# Nanobody variants against a DUF4325 domain-containing protein

The target is a bacterial DUF4325 domain-containing protein.

Target sequence: MNENEILIKVFDIAKVDFVGSRFAGEEIRKIIDSAISKNKKAILDFENISGITQSFGDEIIGIYIRAFGIDFVKNNIEIINANDKIRTILNSVANYSKKLRKTA

Starting nanobody, numbered sequentially along the chain: QVQLQESGGGLVQAGGSLRLSCAGSGRTSSVRFTAWFRQAPGKEREFVSSILYSGSITVYRDSVKGRFTIARDNAANAVYLQMNSLKPEDTAVYYCAAEIVGSRYYYWGQGTQVTVSS

Predicted structure:
């Protein structure tokens, strides 16, 4: 197990297989923030998660893209075991967040 | 709603320093992060630096890293950008922006001009 990574099992935090609330996202962000502040990569593990909402995706990924940019997120957050539906939503979140950050 | 006002811009010689302030009013405790952007005439607005409300994470564009420092004073409801070793290419209008809880919108200040002469 690598000391430079923190594994975040989404099911262990959310306790449901379909994650739809900003509140669940906020709890996960606290752990992501802690990992990043310690120079560790946050690994979000979607094992046993069947789906998410745009709101949840925004809380765990979108905010970081808007605050810090996509390259920061690519270097500090990794997604594993996400099914195609989850990946589609996270890609949509990433796309609109990049666009909002660019809006000058 | 939050309102942002930049200050601290001006004319400075290359190698000099300026400190920009971004003063917040309104629902400032709901801010998720504050960022600085800049825009030179005829160029796209570009990211400069950002800081989370907690202050725990800061990010800088590569070209300003080591010269600029972002800091937050939550008691004063303000974010600062200390700009050292200024170069003519830093000349721009500097904008602060913030996002609040429950919103996907940036709240923007009006901007402050920074001009760096050789």
């Amino acid at each position: 197990m690598n000391e430079n990574e923190i594994l975040i099992k989404v099911f262990d935090i959310a306790k449901v297989d379909f994650v739809g609330s900003r509140f669940a996202g906020e709890e996960i962000r606290k752990i992501i923030d802690s990992a990043i502040s310690k120079n560790k990569k946050a690994i979000l593990d979607f094992e046993n998660i069947s789906g998410i909402t745009q709101s949840f995706g925004d809380e765990i990924i979108g905010i970081y893209i808007r605050a810090f940019g996509i390259d920061f997120v690519k270097n500090n957050i990794e997604i594993i075991n996400a099914n195609d539906k989850i990946r589609t939503i996270l890609n949509s979140v990433a796309n609109y967040s990049k666009k909002l950050r660019k809006t000058a | 709603q939050v309102q942002l006002q930049e200050s601290g811009g001006g004319l400075v010689q290359a190698g000099g320093s300026l400190r920009l302030s971004c003063a917040g009013s309104g629902r400032t405790s709901s801010v998720r992060f504050t960022a600085w952007f800049r825009q030179a005439p005829g160029k796209e607005r570009e990211f400069v630096s950002s800081i989370l409300y907690s202050g725990s994470i800061t990010v800088y564009r590569d070209s300003v890293k080591g010269r600029f420092t972002i800091a937050r004073d939550n008691a004063a409801n303000a974010v600062y950008l200390q700009m050292n070793s200024l170069k003519p290419e830093d000349t721009a209008v500097y904008y602060c922006a913030a996002e609040i809880v429950g919103s996907r919108y940036y709240y923007w200040g009006q901007g402050t001009q920074v001009t760096v002469s050789s």

All structures and effects on binding are computed, not measured, and each verdict reflects how a structure prediction model rates the interface.

## 1. F33V

F33V is predicted to be strongly deleterious. In the starting design, our initial template, this CDR1 phenylalanine lies against target I63, R66 and A67. With valine, no reliable complex emerges, perhaps because the short side chain cannot span that patch.

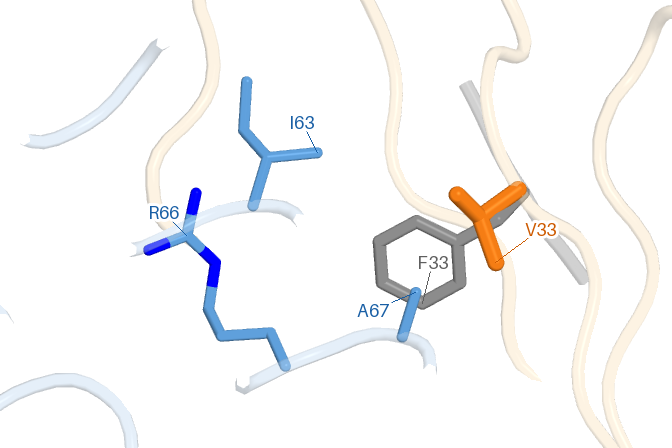
F33V beside target I63, R66 and A67, with the old side chain gray, the new one orange and target residues blue. Only one of the repeated predictions is pictured each time, with dashes for its possible hydrogen bonds; the description keeps to bonds found in a majority of the models.

## 2. F33M

F33M is expected to be a much weaker binder. Methionine is longer than valine and still hydrophobic, yet the pose is again uncertain. Together, these variants suggest that the patch needs a broad, rigid ring.

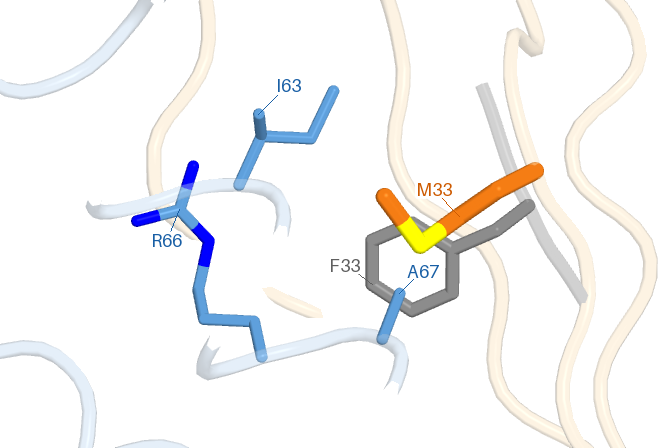
F33M with target I63, R66 and A67.

## 3. Y106W

Y106W is predicted to be neutral, so the template stays. The CDR3 tyrosine hydrogen-bonds to the backbone of target R66 and touches L100. Tryptophan rests on target R66 and A104 instead, possibly an even exchange.

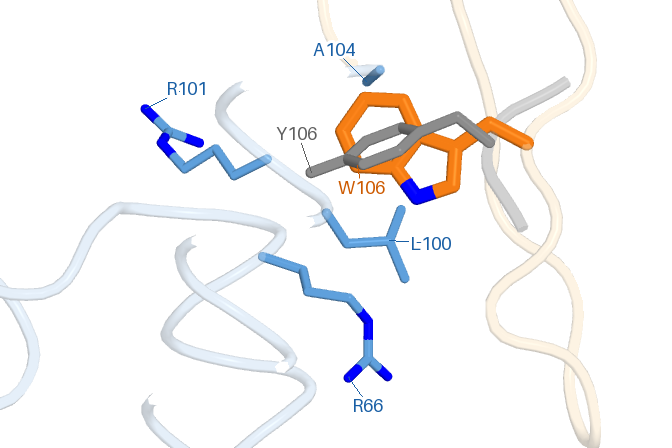
Y106W with target R66, L100, R101 and A104.

## 4. Y106L

By the score, Y106L is level with the template and is not kept. Leucine lacks the hydroxyl for the backbone bond and contacts target A104. Elsewhere, binder R32 gains a salt bridge to target D58, and binder R45 bonds to the A104 backbone. The tyrosine's hydrogen bond appears dispensable here.

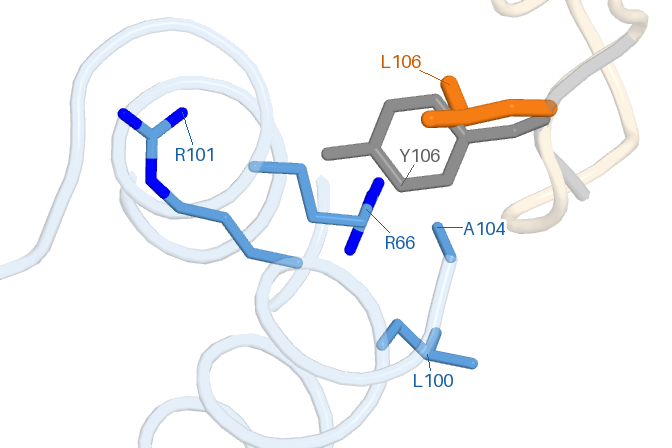
Y106L with target R66, L100, R101 and A104.

## 5. S50W

S50W is far inferior by the score. The CDR2 serine hydrogen-bonds to the backbone of target A67 and sits against F68. Tryptophan yields no dependable pose, probably because it crowds a close approach suited to a small polar group.

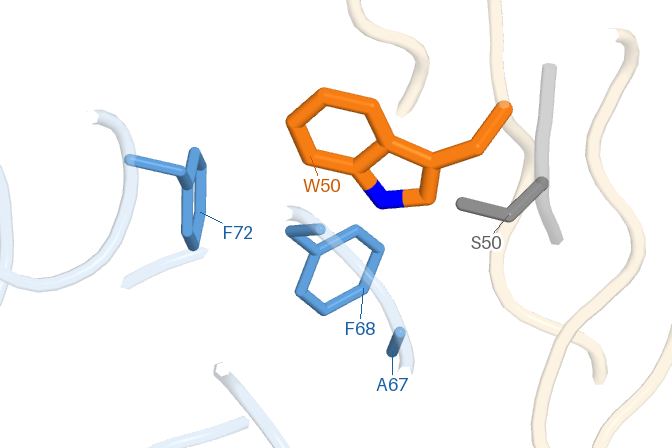
S50W with target A67, F68 and F72.

## 6. I57F+R104S

I57F+R104S is expected to bind much more weakly. In the template, I57 in CDR2 nestles among target D33, I36, F68 and F72, while R104 in CDR3 leans on target Y96. The variant cannot be placed with confidence. Crowding at 57 and lost contact at 104 are both plausible causes.

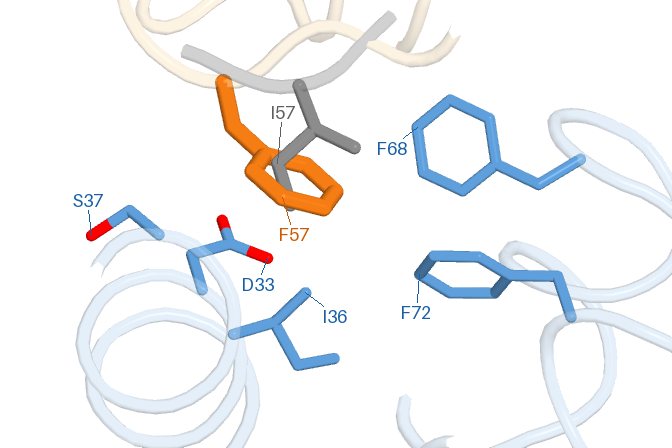
I57F with target D33, I36, S37, F68 and F72.

## 7. G55Y

G55Y is predicted to be highly beneficial and becomes the template. The CDR2 glycine has no lasting contact, whereas tyrosine lies along target D33, S34 and S37. Nearby, binder S54 gains a hydrogen bond to D33, and binder L52 reaches target Y64. The ring seems to cover unused helix surface, with its hydroxyl suiting the polar surroundings.

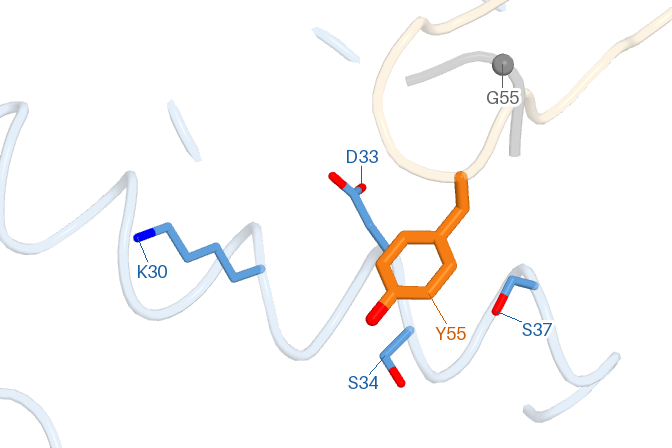
G55Y with target K30, D33, S34 and S37, the old binder overlaid on the new pose.

## 8. E99A+Y106L

E99A+Y106L is expected to be a far weaker binder than the new template. Alanine removes the salt bridge from E99 in CDR3 to target R66. Y106 here contacts target R66, L100, R101 and A104, while leucine only grazes L100 and R101. Binder R104 also loses its salt bridge to target D58. Y106L was neutral earlier, which casts suspicion on E99A, though that mutation is not tested alone.

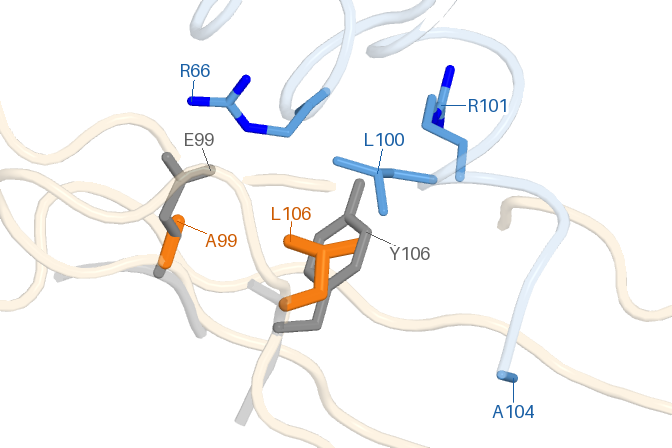
E99A+Y106L with target R66, L100, R101 and A104.

## 9. Y55N+I57R

Y55N+I57R is inferior by the score. Asparagine bonds to the backbone of target D33 but gives up S34 and S37. Arginine bonds to the backbone of target I36 and reaches F72, while leaving D33. The new hydrogen bonds may not repay losing the ring and placing a charge among hydrophobic residues.

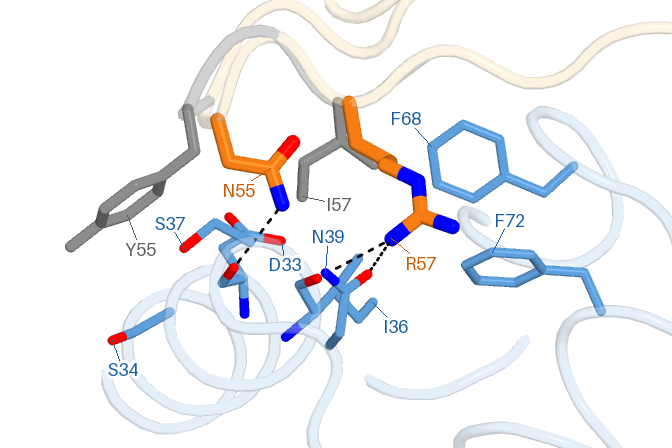
Y55N+I57R with target D33, S34, I36, S37, N39, F68 and F72.

## 10. R32H+Y106L

R32H+Y106L is expected to be a stronger binder, and both mutations enter the template. R32 in CDR1 forms a salt bridge with target E59 but sits near the positive R22 and R29. The mostly uncharged histidine keeps only the contact with target I63. L106 brushes target L100 and R101, and framework F37 now meets R101. Relief of repulsion could explain the gain, although the two mutations are not separated on this template.

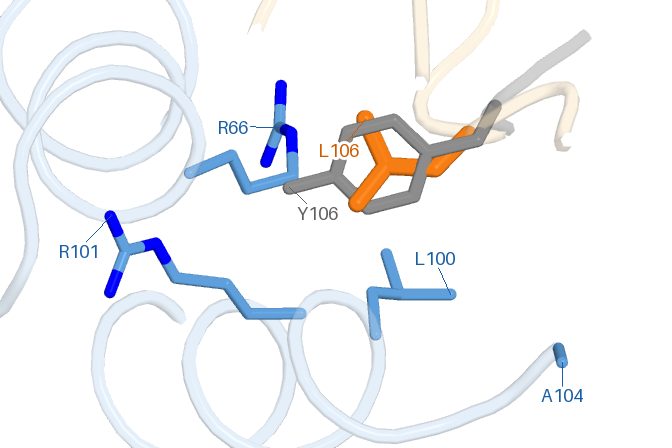
Y106L with target R66, L100, R101 and A104.

## 11. H32I+L52I

The predicted effect of H32I+L52I is neutral, leaving the template unchanged. I32 touches target I63, as histidine does. In CDR2, I52 keeps leucine's contact with target F68 and adds Y64 and A67. Isoleucine appears tolerated at both sites, but the added contacts bring no net advantage.

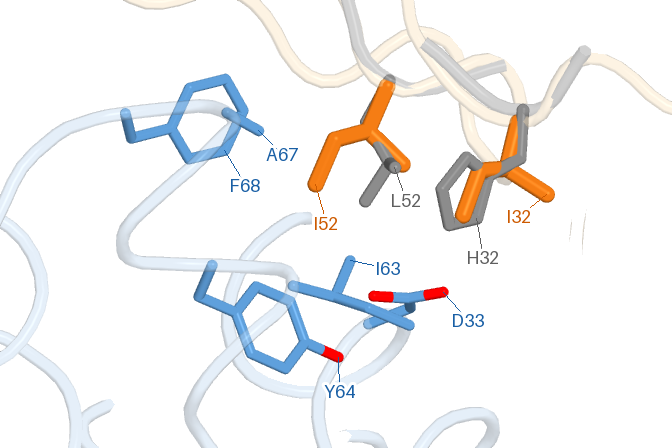
H32I+L52I with target D33, I63, Y64, A67 and F68.

## 12. L52D

L52D is predicted to be severely deleterious. Leucine rests on target F68, whereas aspartate leaves no credible pose. Burying a carboxylate against an aromatic ring is probably costly, especially near the acidic target D33.

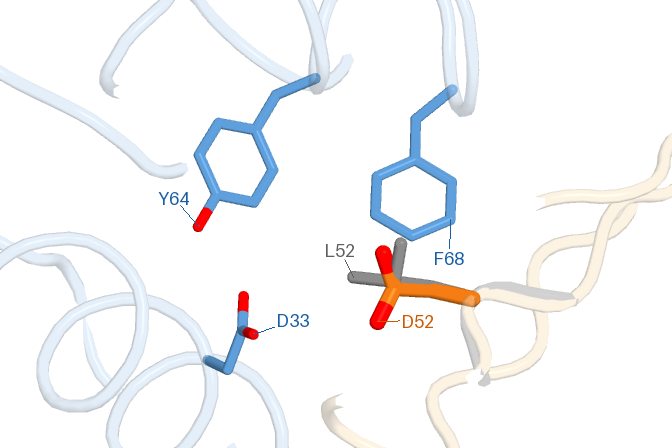
L52D with target D33, Y64 and F68, the variant overlaid on the earlier design's pose.

## 13. S54G+Y55R

S54G+Y55R is expected to bind more weakly. Glycine removes the serine's hydrogen bond to target D33. Arginine still lies on target D33 and S34, but it loses S37 and forms no salt bridge. Either mutation may loosen the hold of CDR2 on this helix.

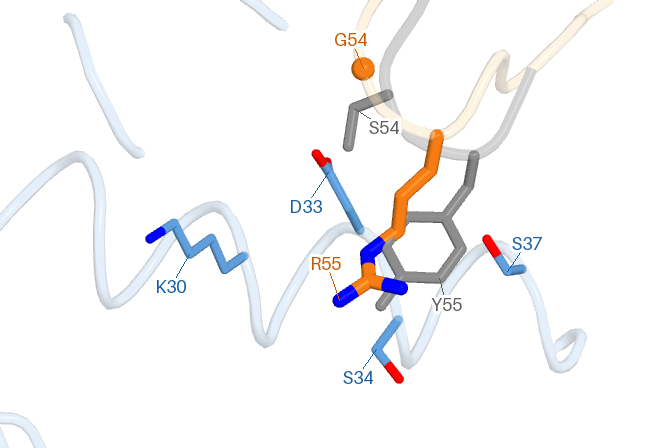
S54G+Y55R with target K30, D33, S34 and S37.

## 14. L52V+E99W

By the score, L52V+E99W falls far below the template. Valine shortens the side chain facing target F68, and tryptophan replaces the acid paired with target R66. With no trustworthy pose, the cause is unresolved, though this again fits a need for the salt bridge.

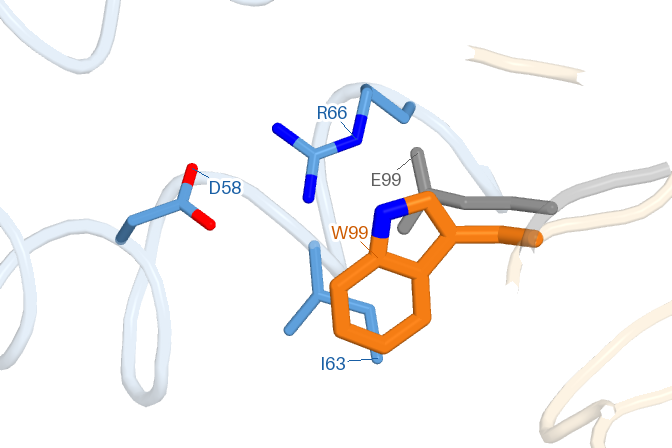
E99W with target D58, I63 and R66.

## 15. L52E+V101I

L52E+V101I is expected to be a much weaker binder. Glutamate brings a charge to the position facing target F68, while V101 in CDR3 only skims target R22. No convincing complex forms. By analogy with L52D, the acid is the likelier cause.

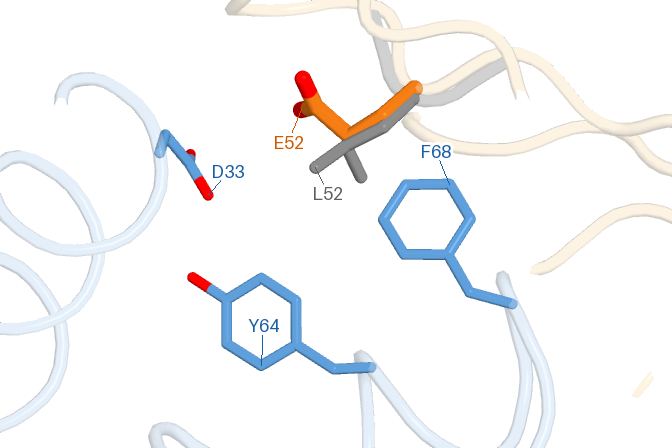
L52E with target D33, Y64 and F68, the variant overlaid on the earlier design's pose.

## 16. H32I+Y105Q

H32I+Y105Q is superior by the score and is adopted as the template. I32 retains the contact with target I63. In CDR3, Y105 has no persistent partner, and glutamine just reaches target L100. Binder S50 gains contact with target F68, and binder R104 forms a backbone hydrogen bond with target Y96. Both gains also appear in the neutral variant 11, so the contacts do not explain the improvement.

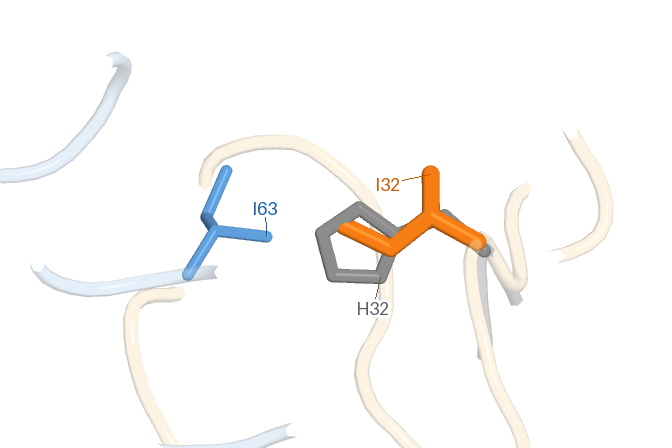
H32I with target I63.

## 17. L106W

L106W is predicted to be deleterious, and leucine stays. Tryptophan keeps target L100 and R101 and adds R66 and A104. However, binder F33 loses target I63, and framework W108 loses its bond to the backbone of target T103. Since tryptophan was neutral on the starting design, its bulk may disturb neighbouring contacts only in this later context.

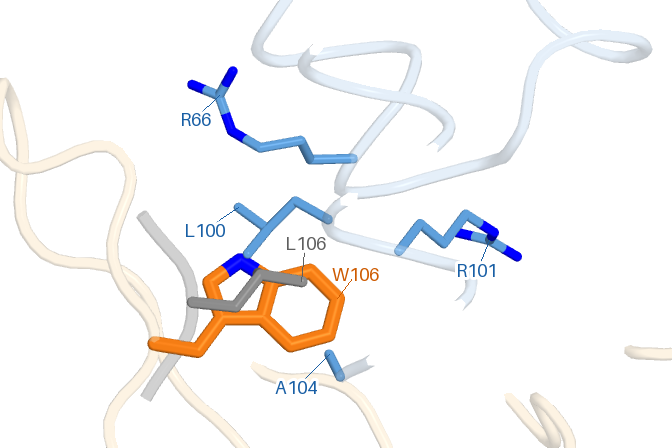
L106W with target R66, L100, R101 and A104.

## What the target wants from a binder

Variant 16 is the best design overall, carrying R32I+G55Y+Y105Q+Y106L. It has a confidently modelled interface and is expected to be a much stronger binder than the start.

Final sequence: QVQLQESGGGLVQAGGSLRLSCAGSGRTSSVIFTAWFRQAPGKEREFVSSILYSYSITVYRDSVKGRFTIARDNAANAVYLQMNSLKPEDTAVYYCAAEIVGSRQLYWGQGTQVTVSS

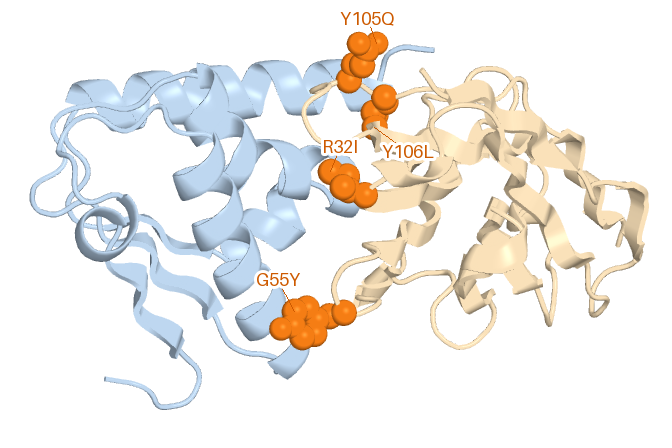
The final complex, with the target pale blue, the binder pale orange and side chains that differ from the start as orange spheres.

The predictions favor a hydrophobic core around target I63, A67, F68 and F72. On the binder, this means phenylalanine at 33, a small hydrogen-bonding serine at 50, leucine or perhaps isoleucine at 52, and aliphatic side chains at 57 and 59, the last untested. Tyrosine at 55 gives the clearest predicted gain, covering target D33, S34 and S37 while binder S54 bonds to D33.

Evidence for the charges comes only from paired mutations. It favors keeping binder E99 against target R66, keeping binder R104 against target D58, and placing an uncharged residue at 32, near target R22 and R29. Position 106 is more tolerant, though leucine is preferred to tryptophan in the final context.

The predictions argue against losing the ring at 33, adding bulk at 50 or placing an acid at 52. Extra contacts alone are no guarantee of a better predicted binder.